# Shaping a nanobody against a bacterial HPt domain

The starting design is a 125-residue nanobody that rests all three of its CDR loops on a mostly helical face of its target, a bacterial HPt domain-containing protein. All structures and outcomes here come from computer prediction, with no experimental check.

Target: MNLEELSSNLGLEKEDYLELLELLVGTGTQDINTLKEAVAANDADRAAKAAHSLKGATANLGLMDLSELARQAEMQAKQGTLQGIEEKIEALQAKLNEVATLAS

Starting nanobody: EVQLVESGGGLVEAGGSLRLSCVASGLVSSIFAMAWFRQVPGQEREFVSHIRTLSGKTYYADSVKGRFTISRDNAKNAMYLQMNELKPDDTAVYYCAALTLFSNFNDGKDRYAFWGQGTQVTVSS

Predicted structure:
């Protein structure tokens, strides 16, 4: 992950991009928690909406690997099957933890 | 899905003060920065000031520096602009704007995606 490239592609100073990443970590953590709760409740609609939000925010900030994982979770939930989605959620959490380390 | 409502505009004599308010609602947790812009009919919108929601960093246009103070109340999701030493040149419609996680940072010009309806400030000589 190249902070210089990510920030310049958005026309942002590096310091400002890092602050934006800090905001993303907060809202992304909430989205992942919502996703976990939805899966535990077998609520595919809620799972899809939480994944959709995470996909949009991460794509907008140029975090395309994280956004692709969120897209996959969204599409699985839209198909009405939550079986096996826990592995995708763990991968999302791991990627968001990497972002959190970088933003700190 | 951020909604912004401005208030506090009015008529004031040169040298006077006004305090503008903007209250945000909706998806407020996504807001990265809130800003004030102003516009005189027939002219482009002019940046006035902005404040960051996490760091509290503030930025001011040169034309208002030292006279205007932006602040934010995170608990109320409200932003304020204290305008002192007002001049006739400050006469404009003042707009509240928000930059969020979902704003289009790539476009460069109008990154702010959410705007209020504006509040008129008139400074008489």

Numbering runs sequentially along each chain and follows no antibody scheme.

From CDR1, F32 lies against the target's E19, L20 and L23. From CDR2, R52 and K57 form salt bridges with an acidic stretch comprising the target's E15, D16 and E19. CDR3 sets L101, F102 and F105 against a largely nonpolar surface, while its backbone hydrogen-bonds to the target's N60.

Each variant is compared with the template, the best design up to that point. Edits always refer to nanobody residues.

## CDR1 and CDR2 along the acidic helix

S30V changes a CDR1 serine that only grazes the target's L23. The modelled interface improves, and this variant becomes the template. Valine lightly touches both L23 and T27, so a little more nonpolar surface probably suits this spot, although such faint contacts are only a partial explanation.

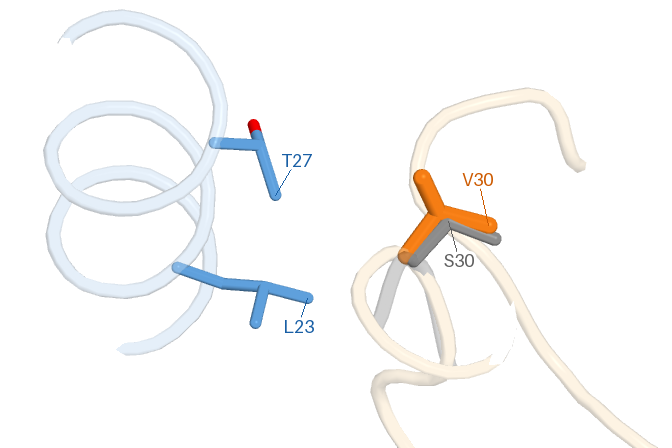
S30V beside the target's L23 and T27, with the old side chain in gray, the new one in orange and target residues in blue. Throughout, dashed lines are the polar contacts of just the one model drawn; some don't hold up in repeat predictions, and the text doesn't count them.

F32W+L54I+F102H edits all three loops. F32 lies against the target's E19, L20 and L23, L54 against E19, E22 and L23, and F102 over G56 and A57. Together these edits make the modelled interface deteriorate. W32 reaches D16 and hydrogen-bonds to E19, but both it and I54 lose L23, and H102 keeps only A57. The nanobody's R52, S55 and L101 also shed contacts. The lost nonpolar packing may outweigh the new bond.

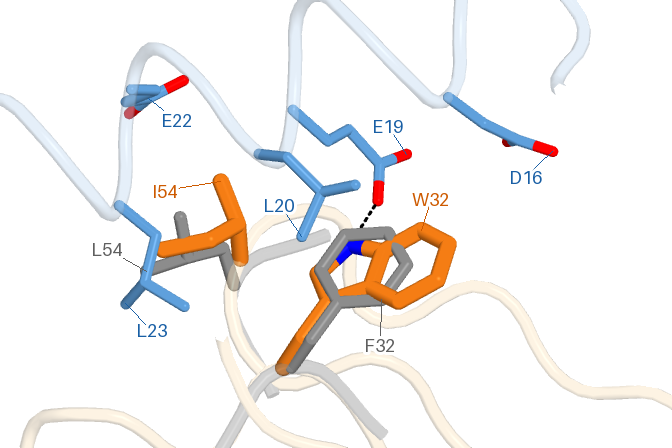
F32W and L54I with the target's D16, E19, L20, E22 and L23.

F32W+L54I+S55H pairs the same first two edits with a change at S55, which hydrogen-bonds to the target's E19. The modelled interface improves, and all three edits enter the template. W32 touches D16 and L20 and bonds to E19, I54 holds both E22 and L23, and H55 leans on E19 while bonding to E22. Tryptophan and histidine each offer a ring with a hydrogen-bond donor, a plausible match for acids bordering leucines. The contrast with the previous variant could reflect gaining H55, keeping F102, or both.

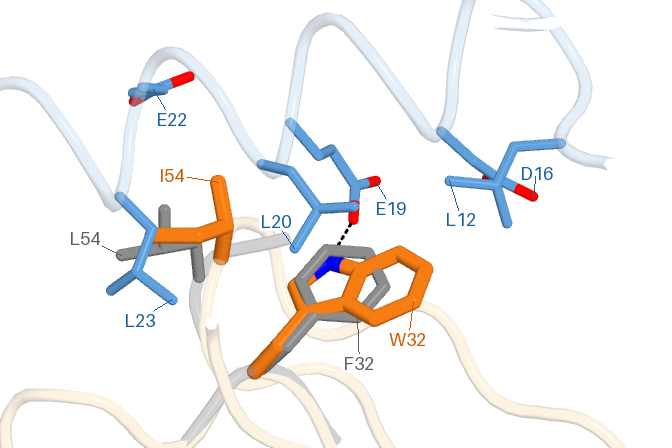
F32W and L54I near the target's D16, E19, L20, E22 and L23.

## CDR3 and the leucine-rich surface

H55R+F105N+N106V replaces that histidine and two CDR3 residues. F105 nestles among the target's L10, L12 and L20, while N106 touches L10 and bonds to the backbone of N9. The modelled interface deteriorates sharply, leaving no reliable placement for the nanobody. A small polar asparagine among leucines is a likely culprit, though the other edits may contribute.

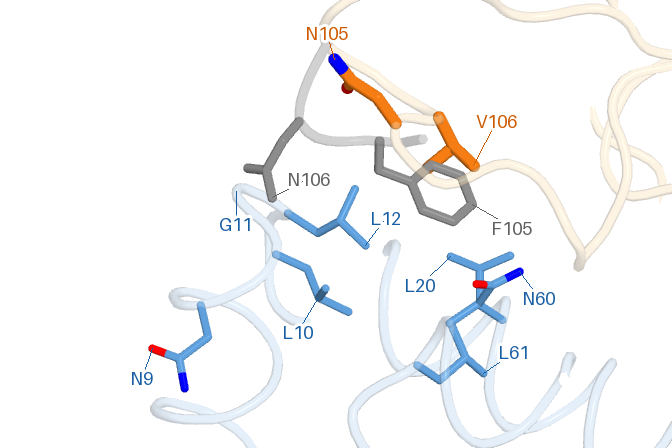
F105N and N106V near the target's N9, L10, L12 and L20.

S29V+F102L+N106G alters N106 again, along with F102 over the target's G56 and A57, and S29, which brushes L23, T27 and Q30. A large deterioration of the modelled interface follows. V29 settles against T27, and the nanobody's L101 and F105 pick up L61, but L102 and G106 hardly reach the target. Glycine and alanine leave a shallow patch on a helix, which a flat ring may cover better than a branched leucine.

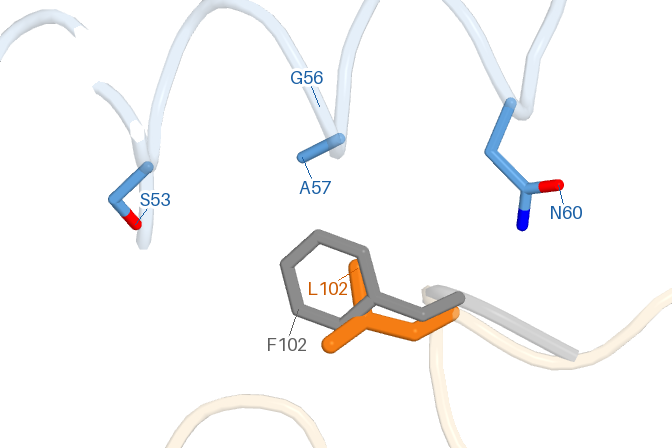
F102L facing the target's S53, G56, A57 and N60.

F102P+S103R+F105I replaces both CDR3 phenylalanines and S103, whose backbone bonds to the target's N60. The modelled interface deteriorates so far that the binding pose becomes uncertain. Losing both rings shrinks the loop's nonpolar surface, and proline may also distort the backbone that meets N60.

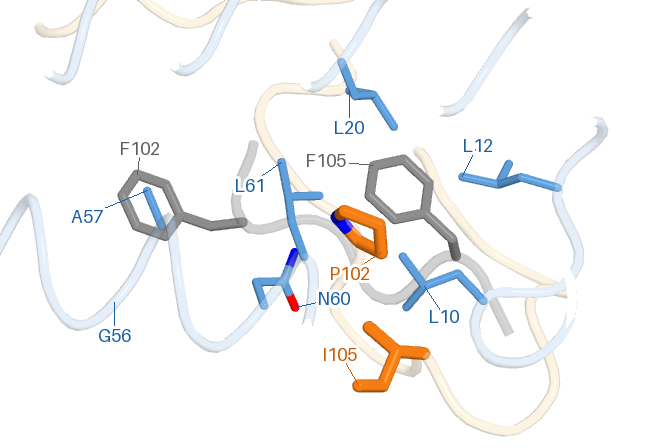
F102P and F105I, laid onto the template's pose, with the target's L10, L12, L20, G56, A57 and N60.

L101F+F102G+N106R revisits F102 and N106 and changes L101, which sits among the target's L23, L24, T27 and A57 and makes a backbone bond to N60. Here too the modelled interface deteriorates severely, with no dependable pose. Phenylalanine may be too bulky at 101, and glycine leaves nothing to cover G56 and A57, but their effects cannot be separated.

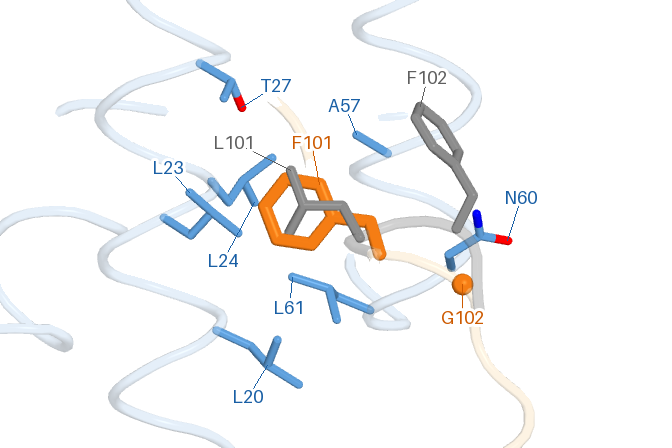
L101F and F102G with the target's L23, L24, T27, A57 and N60.

R52N+K57T+L101T combines another edit at 101 with two in CDR2. In this template, R52 forms salt bridges with the target's D16 and E19, and K57 with E19. The modelled interface deteriorates heavily, and the nanobody finds no convincing position. Removing two positive charges opposite an acidic helix could account for this, as could putting a smaller, more polar residue among the leucines.

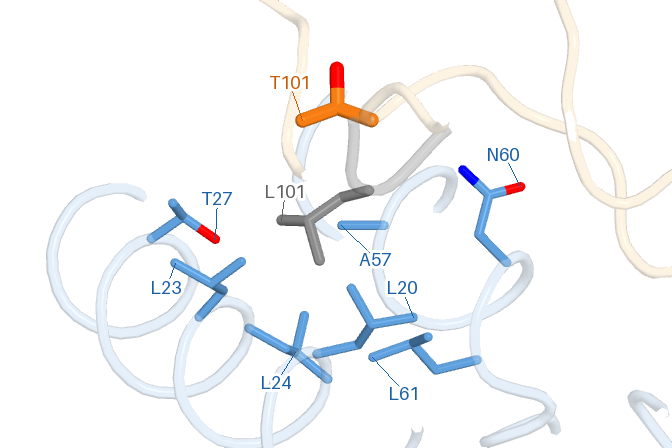
L101T among the target's L20, L23, L24, T27, A57 and L61.

I31L+S103Q+F105V changes I31, which skims the target's L23, together with S103 beside N60 and F105 in its leucine cluster. The deterioration in the modelled interface is large, and the pose is no longer trustworthy. Valine is probably too short to span the cluster. Glutamine could in principle keep the backbone bond at 103, so its role is unclear.

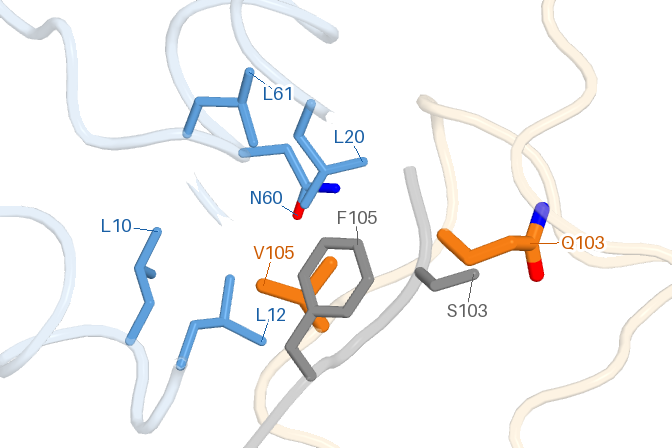
F105V and S103Q near the target's L10, L12, L20 and N60.

F105L changes only the ring that contacts the target's L10, L12 and L20. The modelled interface deteriorates. Leucine retains L20 but loses L10 and L12. This single edit suggests that hydrophobicity is not enough here, and that the position needs the reach and breadth of phenylalanine.

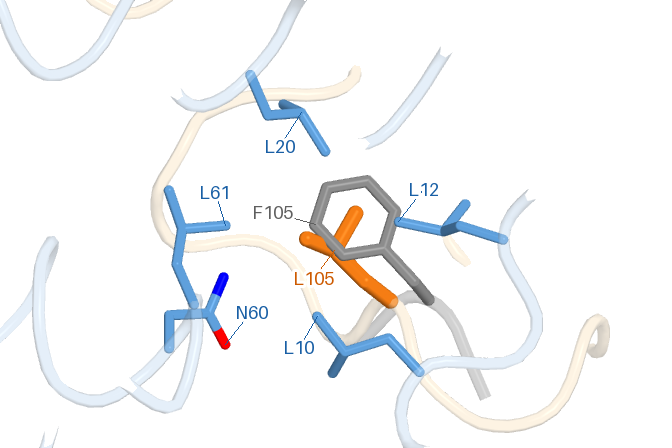
F105L with the target's L10, L12, L20, N60 and L61.

## Around L23 and T27

W32D+I54L+S103Q replaces W32, which touches the target's D16 and L20 and bonds to E19, along with I54 against E22 and L23, and S103 beside N60. The modelled interface deteriorates drastically, and no credible pose emerges. Aspartate brings a negative charge close to D16 and E19 while uncovering L20, making it a natural suspect. Q103 also appeared in an earlier unsuccessful variant and cannot be cleared.

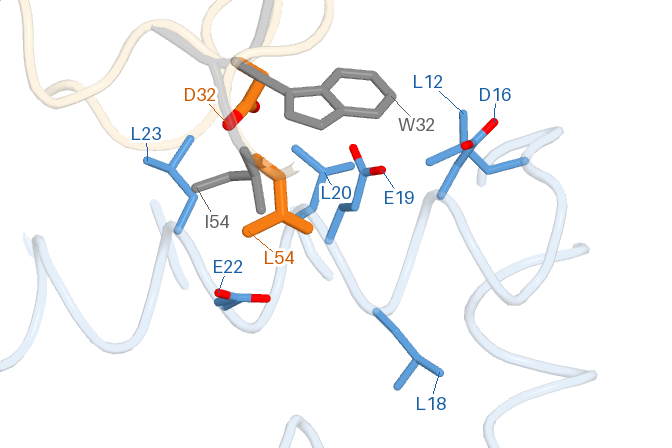
W32D and I54L, laid onto the template's pose, beside the target's D16, E19, L20, E22 and L23.

L101R is a lone edit to the leucine that rests among the target's L23, L24, T27 and A57. It makes the modelled interface deteriorate steeply, to the point that the nanobody cannot be placed reliably. This mostly nonpolar pocket seems to offer neither the room nor a partner for a long, charged side chain.

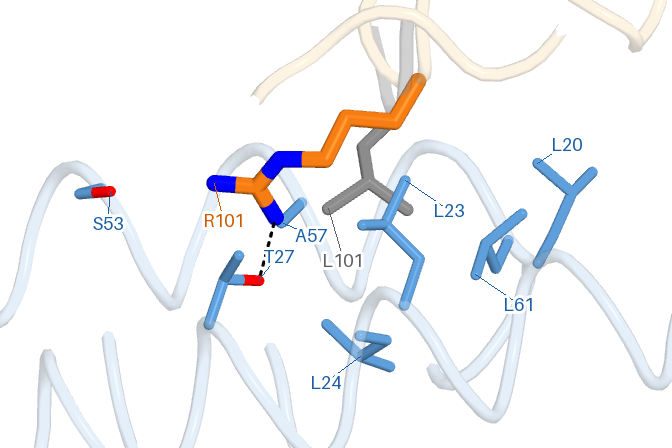
L101R among the target's L23, L24, T27, A57 and L61.

V30T+W32F+N106L changes the valine that brushes the target's L23 and T27, the tryptophan bonded to E19, and the asparagine bonded to N9. The modelled interface deteriorates. T30 no longer reaches T27, F32 returns to E19, L20 and L23 without a hydrogen bond, and L106 keeps only L10. The nanobody's R52 and L101 regain some packing, apparently too little to offset the combined losses.

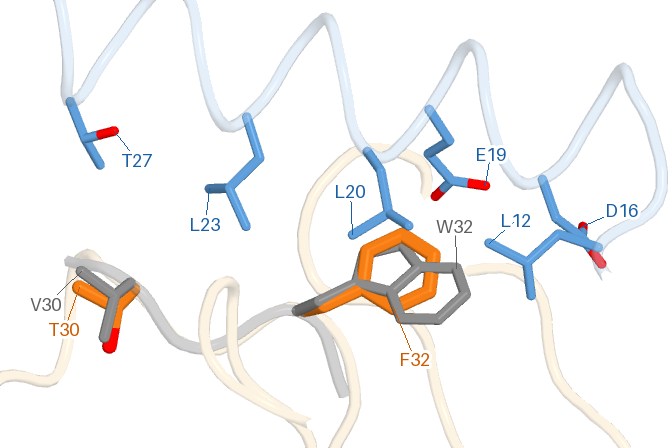
W32F and V30T with the target's D16, E19, L20, L23 and T27.

S29T+I31Q+L101M edits the pocket leucine and two CDR1 residues at the margin: S29 is just within reach of the target's L23, T27 and Q30, and I31 of L23. The result is a large deterioration in the modelled interface. Yet all three new residues touch the same partners as before, and M101 keeps the backbone bond to N60. The contacts do not explain this outcome.

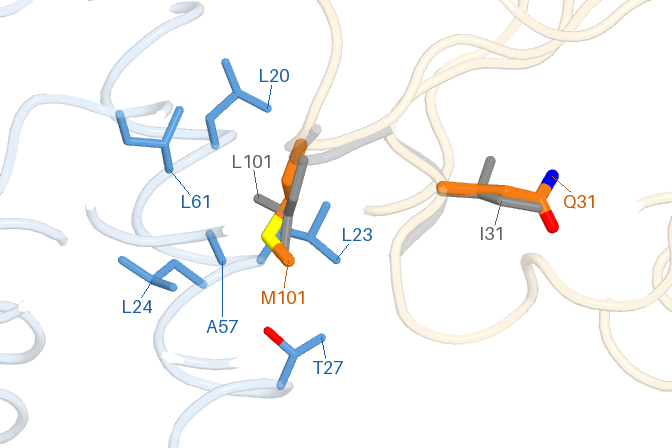
L101M and I31Q near the target's L20, L23, L24, T27, A57 and L61.

## The rim near Q30 and S53

S29N changes only that marginal serine, in light contact with the target's L23, T27 and Q30. The modelled interface stays about the same, and the template is kept. Asparagine rests against T27 and hydrogen-bonds to Q30. A bond at an exposed edge may add little because water can satisfy the same groups.

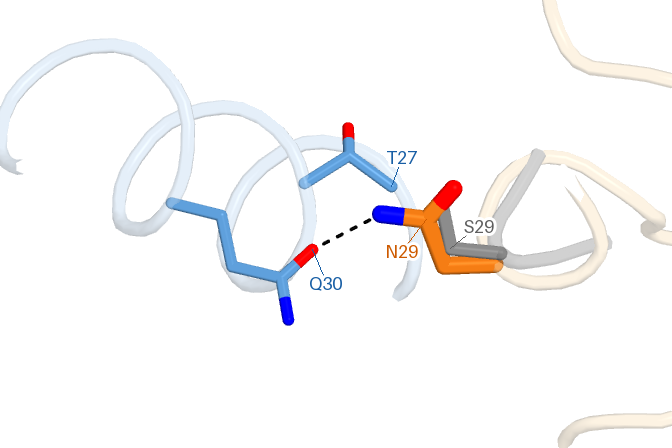
S29N beside the target's T27 and Q30.

F102Y adds a hydroxyl to the ring covering the target's G56 and A57. There is no appreciable change in the modelled interface, so F102 stays. Tyrosine keeps both contacts and bonds to the side chain and backbone of S53. Given the earlier variants at this position, the six-membered ring seems to matter more than the added bonds.

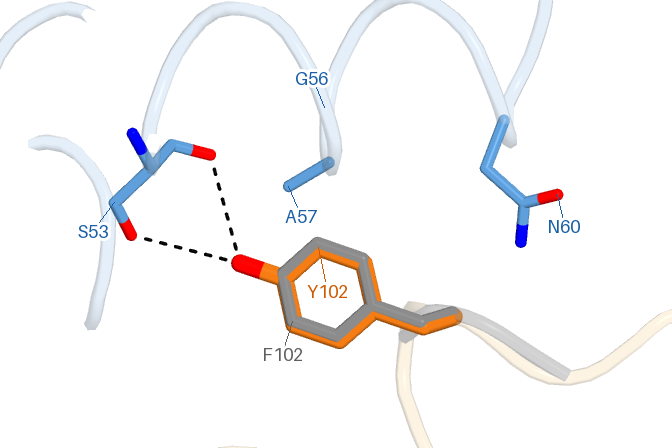
F102Y with the target's S53, G56, A57 and N60.

W32F+I54L+F102Y combines that tyrosine with a return to the starting residues at 32 and 54, where the template contacts the target's D16, E19, L20, E22 and L23. The modelled interface holds roughly level, and the template stands. F32 covers E19, L20 and L23, L54 keeps E22 and L23, and Y102 again bonds to S53. The nanobody's R52, H55 and L101 gain some packing. Either pair at 32 and 54 therefore seems workable, which hints that H55 contributed to the earlier improvement.

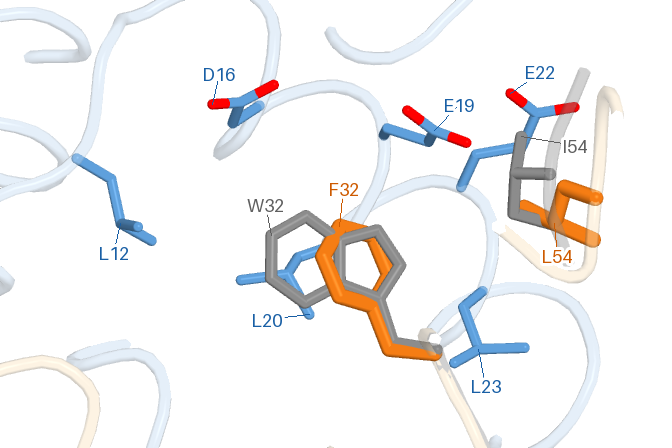
W32F and I54L with the target's D16, E19, L20, E22 and L23.

## The pocket at L24 and the edge at L10

S29N+L101I+N106K joins the rim asparagine with edits to L101, among the target's L23, L24, T27 and A57, and N106, against N9 and L10. The modelled interface improves, and this variant takes over as the template. N29 bonds to Q30, I101 trades T27 for L61 while keeping its backbone bond to N60, and K106 touches L10 without bonding to N9. Since S29N alone made little difference, the gain probably involves the CDR3 edits. Isoleucine may fit the pocket better, and lysine may complement the target's overall negative charge, but neither is tested alone.

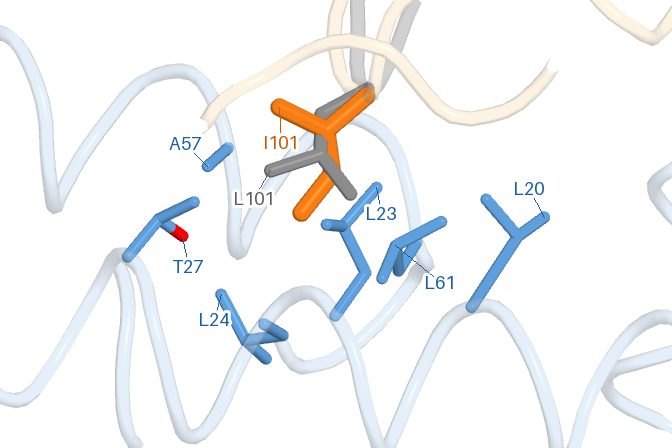
L101I among the target's L20, L23, L24, T27, A57 and L61.

R52I+S103Q+K106Q replaces the arginine paired with the target's D16 and E19, the serine beside N60, and the lysine against L10. The modelled interface deteriorates greatly and loses any well-defined pose. Removing the salt bridges and two positive charges is a plausible cause, though Q103 is once again present.

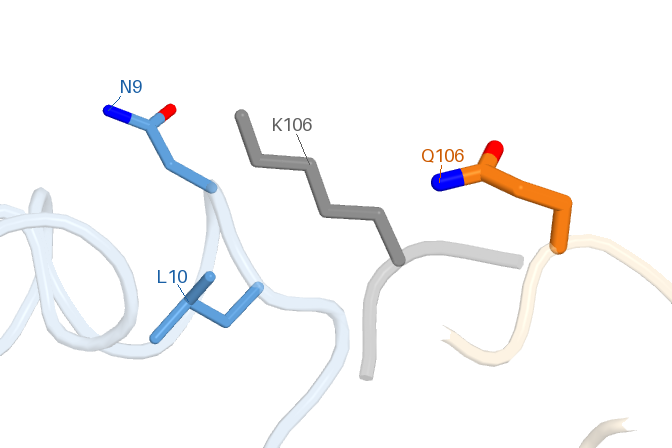
K106Q, laid onto the template's pose, near the target's N9 and L10.

## What this target wants

The best design carries S29N+S30V+F32W+L54I+S55H+L101I+N106K. Its modelled interface is far better than the starting one and is predicted with confidence, although real binding remains unknown.

Final nanobody: EVQLVESGGGLVEAGGSLRLSCVASGLVNVIWAMAWFRQVPGQEREFVSHIRTIHGKTYYADSVKGRFTISRDNAKNAMYLQMNELKPDDTAVYYCAALTIFSNFKDGKDRYAFWGQGTQVTVSS

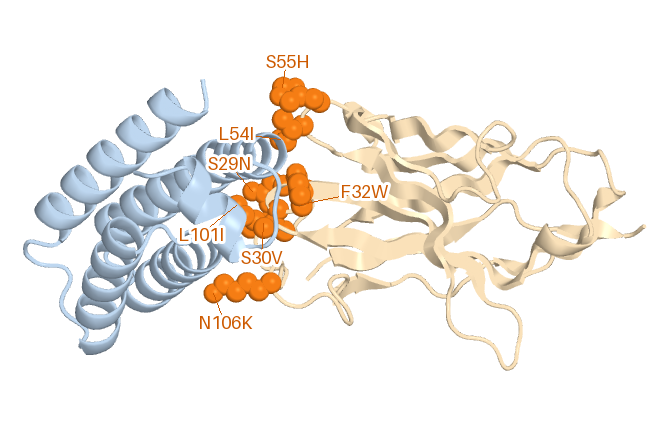
The final complex, with the target in pale blue, the nanobody in pale orange and the side chains that differ from the start as orange spheres.

The predictions favor a nonpolar core built from CDR3. Position 101 suits isoleucine or leucine against the target's L23, L24, A57 and L61. Position 102 suits phenylalanine or tyrosine over G56 and A57, and 105 favors phenylalanine against L12 and L20. The backbone at 101 and 103 bonds to the target's N60. Serine is the safest choice at 103, since every variant replacing it fares badly, though always with other edits present.

Along the acidic helix, the predictions favor positive charge and hydrogen-bond donors: R52 opposite the target's D16 and E19, and H55 by E22. An aromatic ring at 32 and isoleucine or leucine at 54 cover the neighbouring leucines. At the edges, valine is preferred to serine at 30, and lysine fits at 106.

The clearest things to avoid are arginine in the pocket at 101 and a smaller side chain at 105. Combined edits also argue against an acid at 32, losing the charge at 52 and removing the ring at 102. Extra hydrogen bonds at the rim do little on their own for the predicted interface.